Side-chain requirements of a nanobody against a C-type lysozyme inhibitor domain

A surface rich in carboxylates is costly to cover, because each acidic group that gives up water needs a hydrogen-bond donor or a countercharge in return. The site considered here, on the C-type lysozyme inhibitor domain-containing protein from Paramagnetospirillum marisnigri, combines a glutamate-rich loop with strands bearing both hydrophobic and charged side chains. All structures and binding effects described below are computed predictions, and none has been measured.

The target sequence is: MLGALAWPQSLAAATRNCTSDILLQCRKAGCEPPEELHSNLVIDYGRRSLTYCVGTACFEARLAVVKSQGEELIAFNGQRVQPGEPRFAGGLATIYQGGKSATVGRFEADGSASFSPMTCE

The starting binder, a nanobody of 119 residues, is: QVQLVESGGGLVQAGGSLRLSCAASGSTGRSVSMGWYRQAPGKQRELVATIFSSGNTNYADSVKGRFTISRDNAKNTVYLQMNSLKPEDTAVYYCRHTILRGFTLLPYWGQGTQVTVSS

Predicted starting complex, target first:
């Protein structure tokens, strides 16, 4: 057997930055037309965290990564609850196409779902 | 609480023009988009035009080049200038605002205004 593989990349360098200008939302009654709304997702694998922003609203959450055949599935729940704002129940992000694409989705306590197809650096 | 009030509908001859307006009042969440939908008798409601907070617009193919959407942010009002009207444009026109509250998109609808285009 040959020697060990090369040392893994630095934890400090393991980040992924994704953006979108499209937000889709579906409710039990049906789906709404796409909204043009900027969002970004920053995944920090070293810190095992992500930051997700939609418009001016942002949150940070701890991540759990489940890999399958070269894709990543990232589960998160984290929220900042302001008085009068709906709570969301959780979210998922998929990373695919060699890490160049992502889709992030979240689910609201009222049962609605929203998602953004994203481009990653 | 957001309330939407449409105005400007009516009867017009084919080839004519109308301008619809829709003012939003009440709760002050910022609109991320404003738009117009229409529903003809026996048909499903369809998108006519949307204007986003960026200023970008989107139009249904059937109205491109004839209709123009615009907004006045100071009045929280969206307009639809409808030119070269056809009998096929006859419908109830509904105003829609979408407001972002926290991470949730909240759509609001007006009660509708009738547009009738006679030949």
């Amino acid at each position: 057997m040959l020697g060990a593989l090369a040392w893994p990349q630095s934890l400090a360098a393991a980040t992924r930055n994704c953006t979108s200008d499209i937000l889709l939302q579906c409710r039990k009654a049906g789906c709404e037309p796409p909204e043009e709304l900027h969002s970004n997702l920053v995944i920090d694998y070293g810190r095992r965290s992500l930051t997700y922003c939609v418009g001016t609203a942002c949150f940070e959450a701890r991540l759990a990564v489940v890999k399958s055949q070269g894709e990543e599935l990232i589960a998160f729940n984290g929220q900042r609850v302001q008085p009068g704002e709906p709570r969301f129940a959780g979210g998922l992000a998929t990373i695919y196409q060699g890490g160049k694409s992502a889709t992030v989705g979240r689910f609201e306590a009222d049962g609605s779902a929203s998602f953004s197809p994203m481009t990653c650096e | 609480q957001v309330q939407l009030v449409e105005s400007g509908g009516g009867l017009v001859q084919a080839g004519g023009s109308l301008r619809l307006s829709c003012a939003a009042s009440g709760s002050t969440g910022r609109s991320v988009s404003m738009g117009w939908y229409r529903q003809a008798p026996g048909k499903q409601r369809e998108l006519v035009a949307t204007i986003f907070s960026s200023g970008n617009t989107n139009y249904a193919d059937s109205v491109k080049g004839r209709f123009t959407i615009s907004r006045d942010n100071a009045k929280n009002t969206v307009y639809l200038q409808m030119n070269s009207l056809k009998p096929e444009d006859t419908a109830v026109y509904y105003c829609r605002h979408t407001i972002l509250r926290g991470f949730t998109l909240l759509p609001y609808w007006g009660q509708g205004t009738q547009v009738t285009v006679s030949s």

Residues are numbered sequentially along each chain, without an antibody numbering scheme. In the starting model, binder Ser33, Arg96 and Thr98 make polar contacts with target Glu35, and Arg96 also pairs with target Glu32. The binder's CDR2 loop meets target Glu36, while CDR3 reaches across to target Val54, Phe59 and Arg106. Each round mutates the working design, meaning the best so far, and is compared with it.

Round 1 introduces S33R in CDR1 and gives a predicted loss. Binder Ser33 hydrogen-bonds to target Glu35, whereas the arginine variant cannot be placed reliably on the target. Its charge is complementary, so the likely difficulty is fitting a long side chain where a small hydroxyl already reaches the carboxylate. Serine stays.

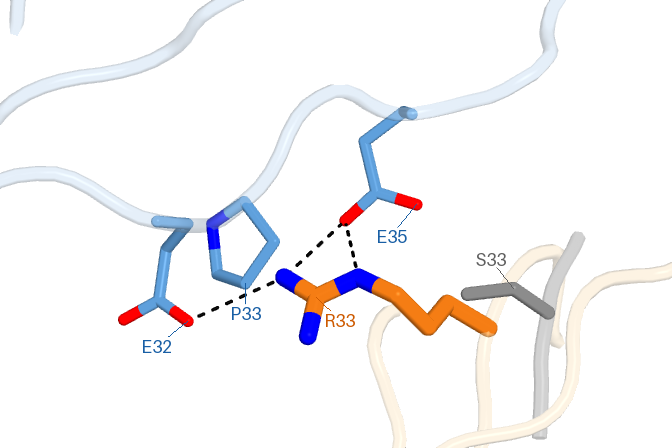
S33R is shown with target Glu32, Pro33 and Glu35, with the old side chain gray, the new one orange and target residues blue. Dashes in these pictures mark polar contacts in a single prediction; some don't hold up in repeat predictions, and the text doesn't count them.

Round 2, M34F/F52W, yields a predicted gain and becomes the working design. In CDR2, Phe52 rests against target Glu35 and Glu36; tryptophan keeps the Glu36 contact and hydrogen-bonds to Glu35. An indole offers both a flat face and an NH donor, which plausibly suits an acidic loop. Binder position 34 has no consistent target contact before or after, but its contribution cannot be separated.

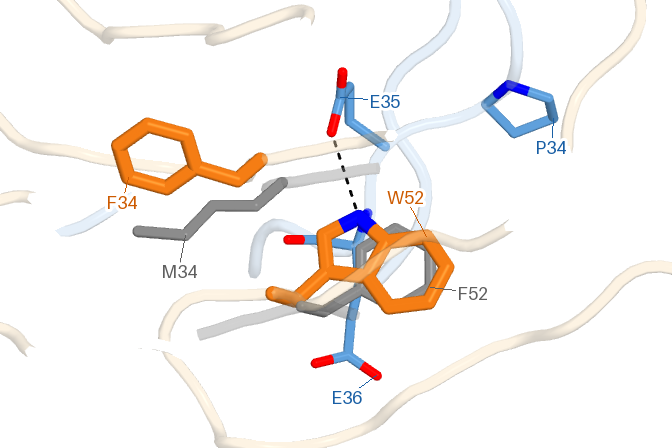
F52W and M34F are shown with target Pro34, Glu35 and Glu36.

In round 3, W52K/S54N leaves predicted binding essentially unchanged and is not adopted. Lys52 trades the hydrogen bond to target Glu35 for a salt bridge to Glu36, while binder positions 54 and 56 lose their hydrogen bonds to that same residue. Binder Pro107 and Trp109 gain contacts with target Glu32, so the changes may offset one another.

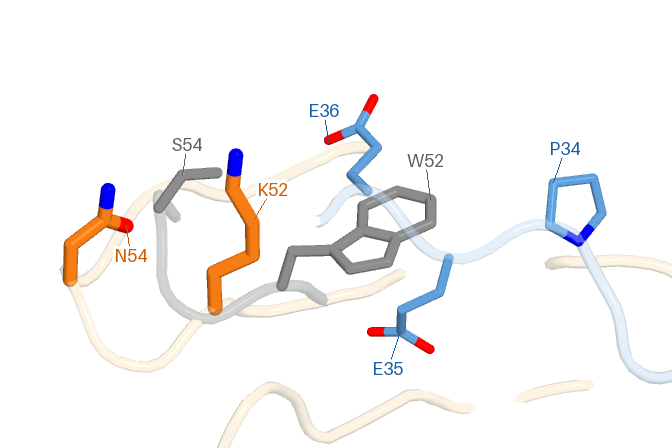
W52K and S54N appear beside target Pro34, Glu35 and Glu36.

Round 4 tests T98Y in CDR3, and the result is a predicted loss. Tyrosine still lies against target Glu35 but lacks threonine's hydrogen bond to it, and binder Val32 loses contact with that glutamate. The ring may crowd this part of the interface, and the mutation is discarded.

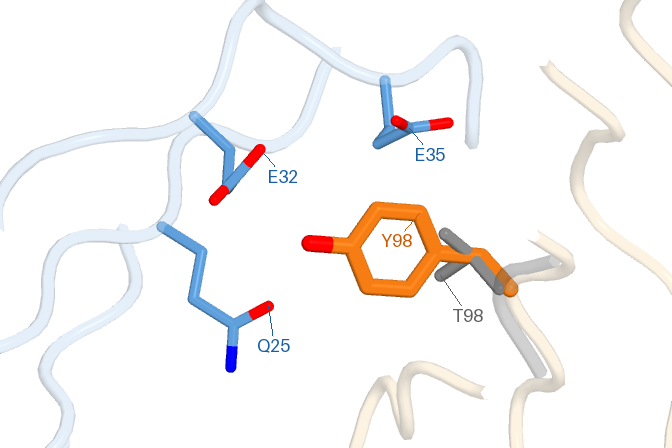
T98Y is shown with target Gln25, Glu32 and Glu35.

F103I, in round 5, is predicted to be neutral. Like phenylalanine, isoleucine covers target Val54, Ala57, Phe59 and Phe88 and makes a backbone hydrogen bond with Arg106, although binder Leu105 loses its backbone bond to target Arg27. This hydrophobic patch apparently does not require an aromatic partner. The working design is unchanged.

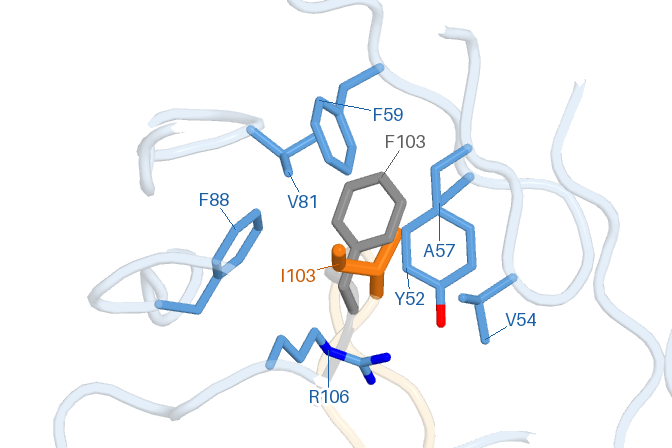
F103I is shown among target Tyr52, Val54, Ala57, Phe59, Val81, Phe88 and Arg106.

Round 6 combines R30Y/F103S/L106F for a predicted gain, and all three mutations are carried forward. In CDR1, Tyr30 gives up arginine's hydrogen bond to target Thr56 but lies against both Thr56 and Leu37. Ser103 sheds much of phenylalanine's hydrophobic contact, while still touching target Phe59 and hydrogen-bonding to Arg106. Binder Phe106, like the leucine before it, only grazes the target. Added nonpolar contact in CDR1 or a polar partner for target Arg106 could explain the gain, but no mutation is isolated.

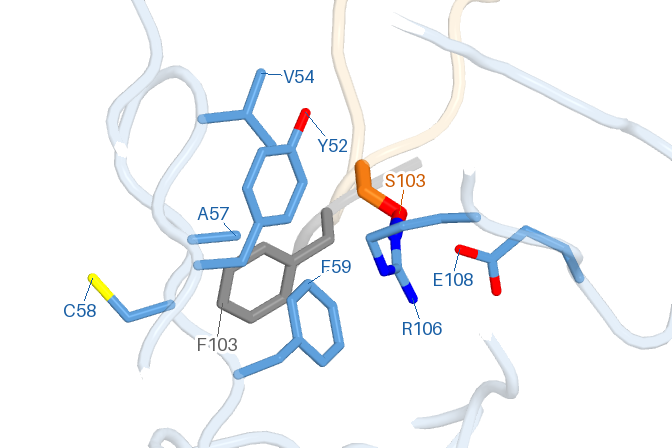
F103S is shown with target Tyr52, Val54, Ala57, Cys58, Phe59, Arg106 and Glu108.

With S33R/L100H/G102E, round 7 produces a large predicted loss and is set aside. No dependable model of the complex emerges. S33R is already unfavorable alone; in addition, a more polar histidine replaces the leucine resting on target Leu37 and Val54, and glutamate puts a charge where glycine skirts target Val54 and Ala57. Any of these could contribute.

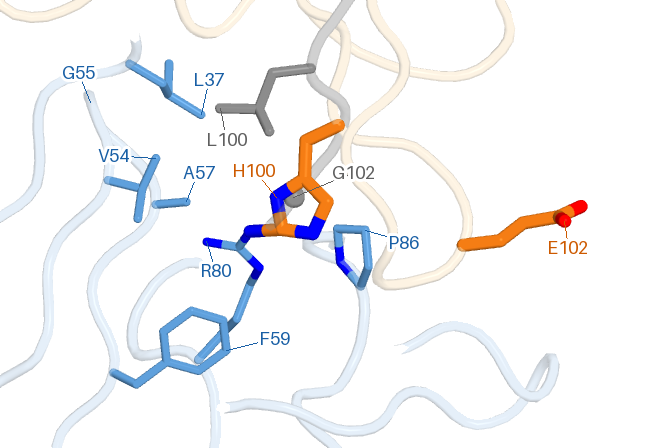
L100H and G102E are shown with target Leu37, Val54, Gly55, Ala57, Phe59, Arg80 and Pro86.

Round 8 makes the single mutation T98W, at a large predicted loss. Threonine sits directly against target Glu35, and with tryptophan the binding mode becomes uncertain. Together with the tyrosine result, this suggests too little room for a ring, and the working design stands.

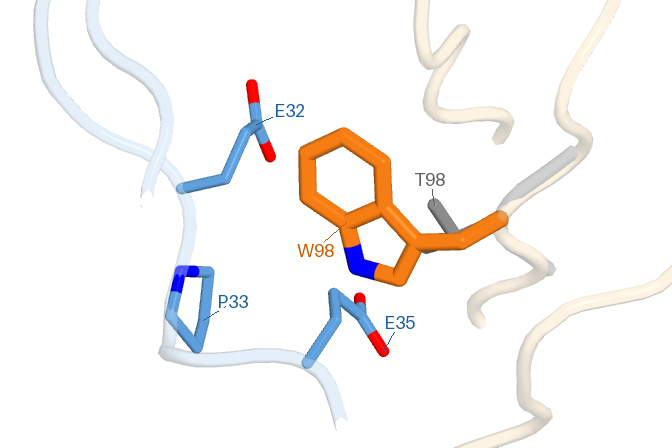
T98W, laid onto the earlier design's pose, is shown with target Glu32, Pro33 and Glu35.

In round 9, S54R makes no appreciable difference to predicted binding and is not kept. Serine's hydrogen bond to target Glu36 gives way to a salt bridge with target Asp21, and binder Asn56 fits less closely against Glu36. The new ion pair seems only to repay what is lost.

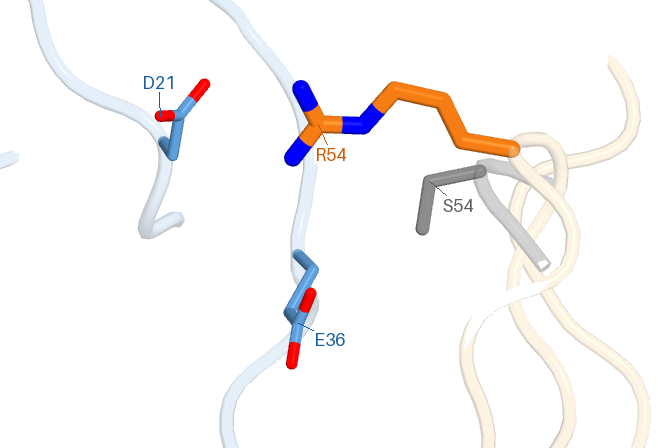
S54R appears with target Asp21 and Glu36.

Round 10 pairs W52F/S103P and incurs a predicted loss, so neither is retained. Returning to Phe52 removes the indole hydrogen bond to target Glu35. Pro103 keeps the contact with target Phe59 and has a backbone bond to Arg106, but offers no hydroxyl and constrains the loop. Either change may outweigh the hydrogen bond gained between binder Thr104 and target Glu108.

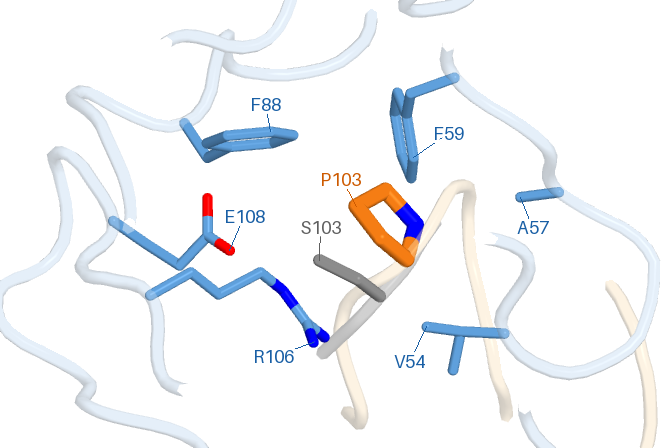
S103P is shown with target Val54, Ala57, Phe59, Phe88, Arg106 and Glu108.

L105R follows in round 11 and brings a large predicted loss. In CDR3, Leu105 nestles among target Leu23, Gln25 and Glu35, with backbone hydrogen bonds to Gln25 and Arg27. The arginine variant has no trustworthy pose and is dropped. A long, charged side chain probably fits this space poorly, despite the nearby glutamates.

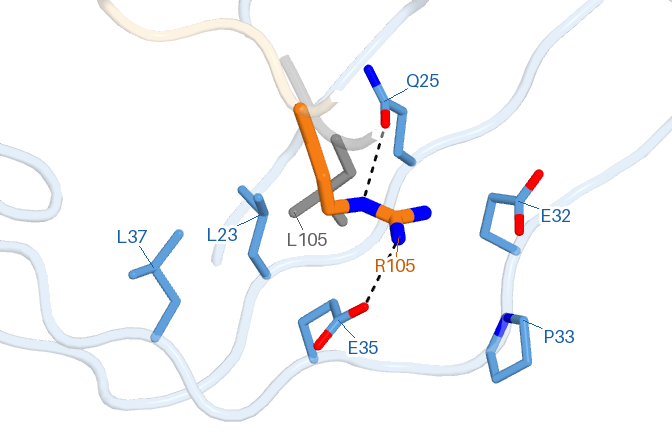
L105R is shown among target Leu23, Gln25, Glu32, Pro33, Glu35 and Leu37.

Round 12 applies S33F/G102L/F106R, and the predicted loss is large. Phe33 cannot reproduce serine's hydrogen bond to target Glu35, while the other two mutations alter CDR3 positions that only brush the target. The complex is too uncertain to assign a cause, although the result fits a size limit at binder position 33. None is carried forward.

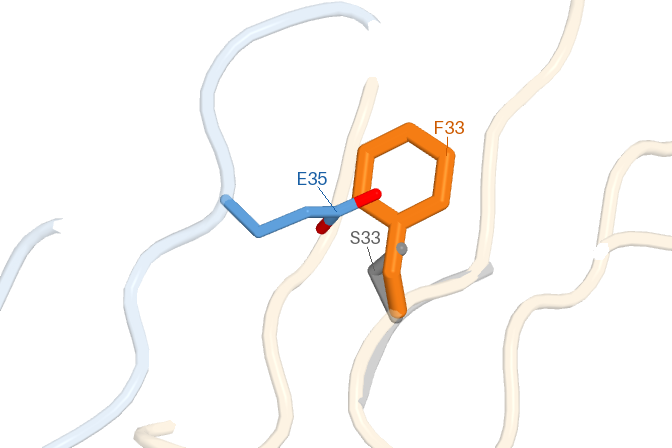
S33F, laid onto the earlier design's pose, is shown with target Glu35.

In round 13, T98A gives a predicted gain and enters the working design. Alanine loses the hydrogen bond to target Glu35 and scarcely reaches that residue. Elsewhere in CDR3, Ser103 gains a backbone bond to target Arg106, Thr104 bonds to target Glu108, and Leu105 exchanges packing against target Gln25 for Glu32. A smaller residue may let the loop settle better, consistent with the losses for tyrosine and tryptophan. Target Glu35 still has other polar partners, which may make threonine's bond dispensable.

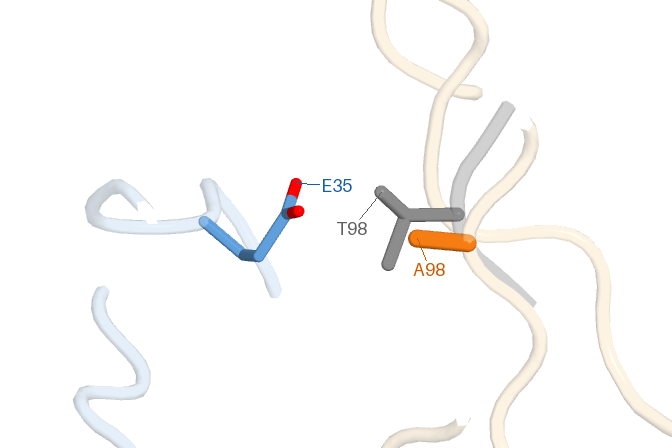
T98A is shown beside target Glu35.

Round 14 examines W52T, which registers a predicted loss. Threonine touches target Glu36 but no longer engages Glu35. Binder Ser54 also loses its hydrogen bond to target Glu36, and binder Asn56 its packing there. Tryptophan is retained, and appears to support its CDR2 neighbors as well as making its own contacts.

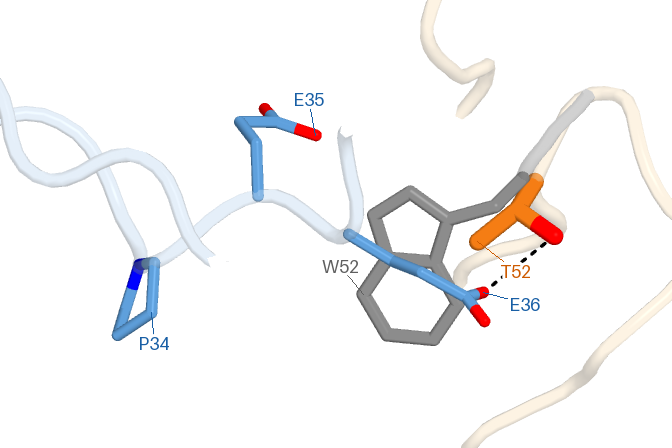
W52T is shown with target Pro34, Glu35 and Glu36.

For S54K, in round 15, predicted binding holds level, and serine stays. Lysine loses the hydrogen bond to target Glu36 and finds no lasting partner. As with asparagine and arginine, this suggests that the bond from binder position 54 contributes little.

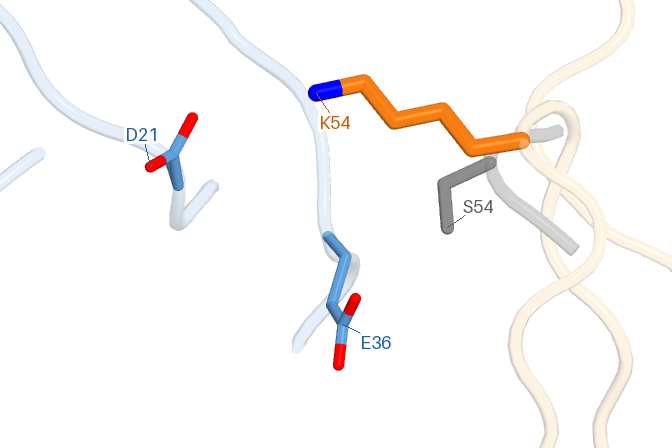
S54K appears with target Asp21 and Glu36.

Round 16, N56Y/L105I, ends in a predicted loss and is rejected. Tyr56 barely reaches target Glu36, to which asparagine hydrogen-bonds. Ile105 preserves the backbone bonds to target Gln25 and Arg27 and the contact with Glu35, but lies against Leu23 and Gln25 in place of Glu32. The missing hydrogen bond is a plausible cause, though isoleucine's different branching cannot be excluded.

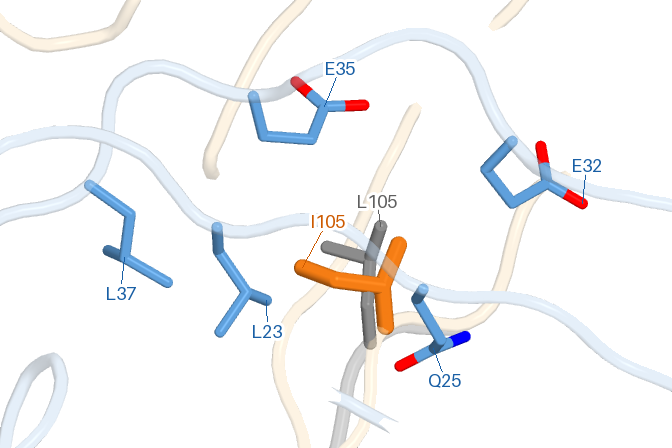
L105I is shown with target Leu23, Gln25, Glu32, Glu35 and Leu37.

Round 17 introduces R96Y in CDR3, with a large predicted loss. Tyrosine keeps the contact with target Pro33 and hydrogen-bonds to Glu35, but the salt bridges to Glu32 and Glu35 disappear. A neutral donor seems a poor substitute for a cation shared between two carboxylates, and arginine remains.

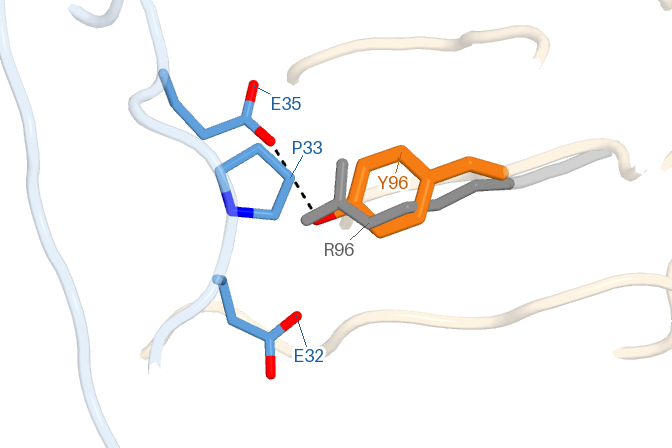
R96Y is shown with target Glu32, Pro33 and Glu35.

The best design overall is that of round 13, which carries R30Y/M34F/F52W/T98A/F103S/L106F. It shows a large predicted gain over the start, and its interface is modelled with confidence.

Its sequence is: QVQLVESGGGLVQAGGSLRLSCAASGSTGYSVSFGWYRQAPGKQRELVATIWSSGNTNYADSVKGRFTISRDNAKNTVYLQMNSLKPEDTAVYYCRHAILRGSTLFPYWGQGTQVTVSS

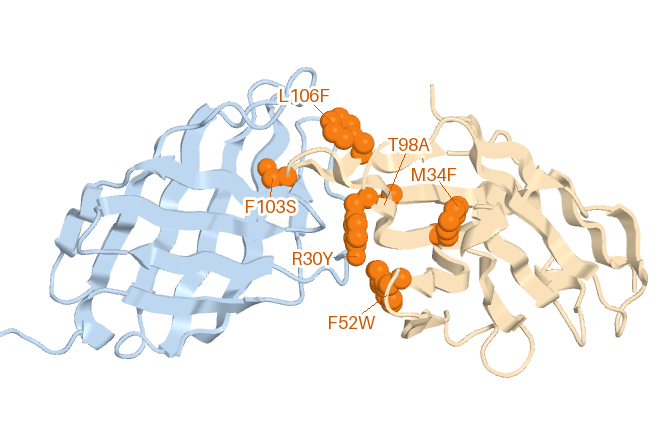
The whole final complex is shown with the target pale blue, the binder pale orange and the side chains that differ from the start as orange spheres.

The predictions favor a binder that surrounds the target's acidic loop with well-placed polar partners without crowding it. Binder Arg96 supplies the charge for target Glu32 and Glu35, Ser33 adds a small hydroxyl, and Trp52 offers both packing and a donor. Binder Asn56 bonds to target Glu36, whereas position 54 tolerates several polar residues. At binder position 98, alanine is preferred even at the cost of a hydrogen bond.

Around this center, the favored design places Tyr30 and Leu100 against target Leu37 and keeps leucine at position 105, with backbone bonds to target Gln25 and Arg27. Binder position 103 need not be aromatic, and every residue tried there bonds to target Arg106. The predictions disfavor bulk at binder positions 33 and 98, threonine at 52, arginine at 105 and removal of the charge at 96. Although the site is acidic, no variant that introduces a lysine or arginine gives a predicted gain, so the placement of positive charge appears to matter more than its amount.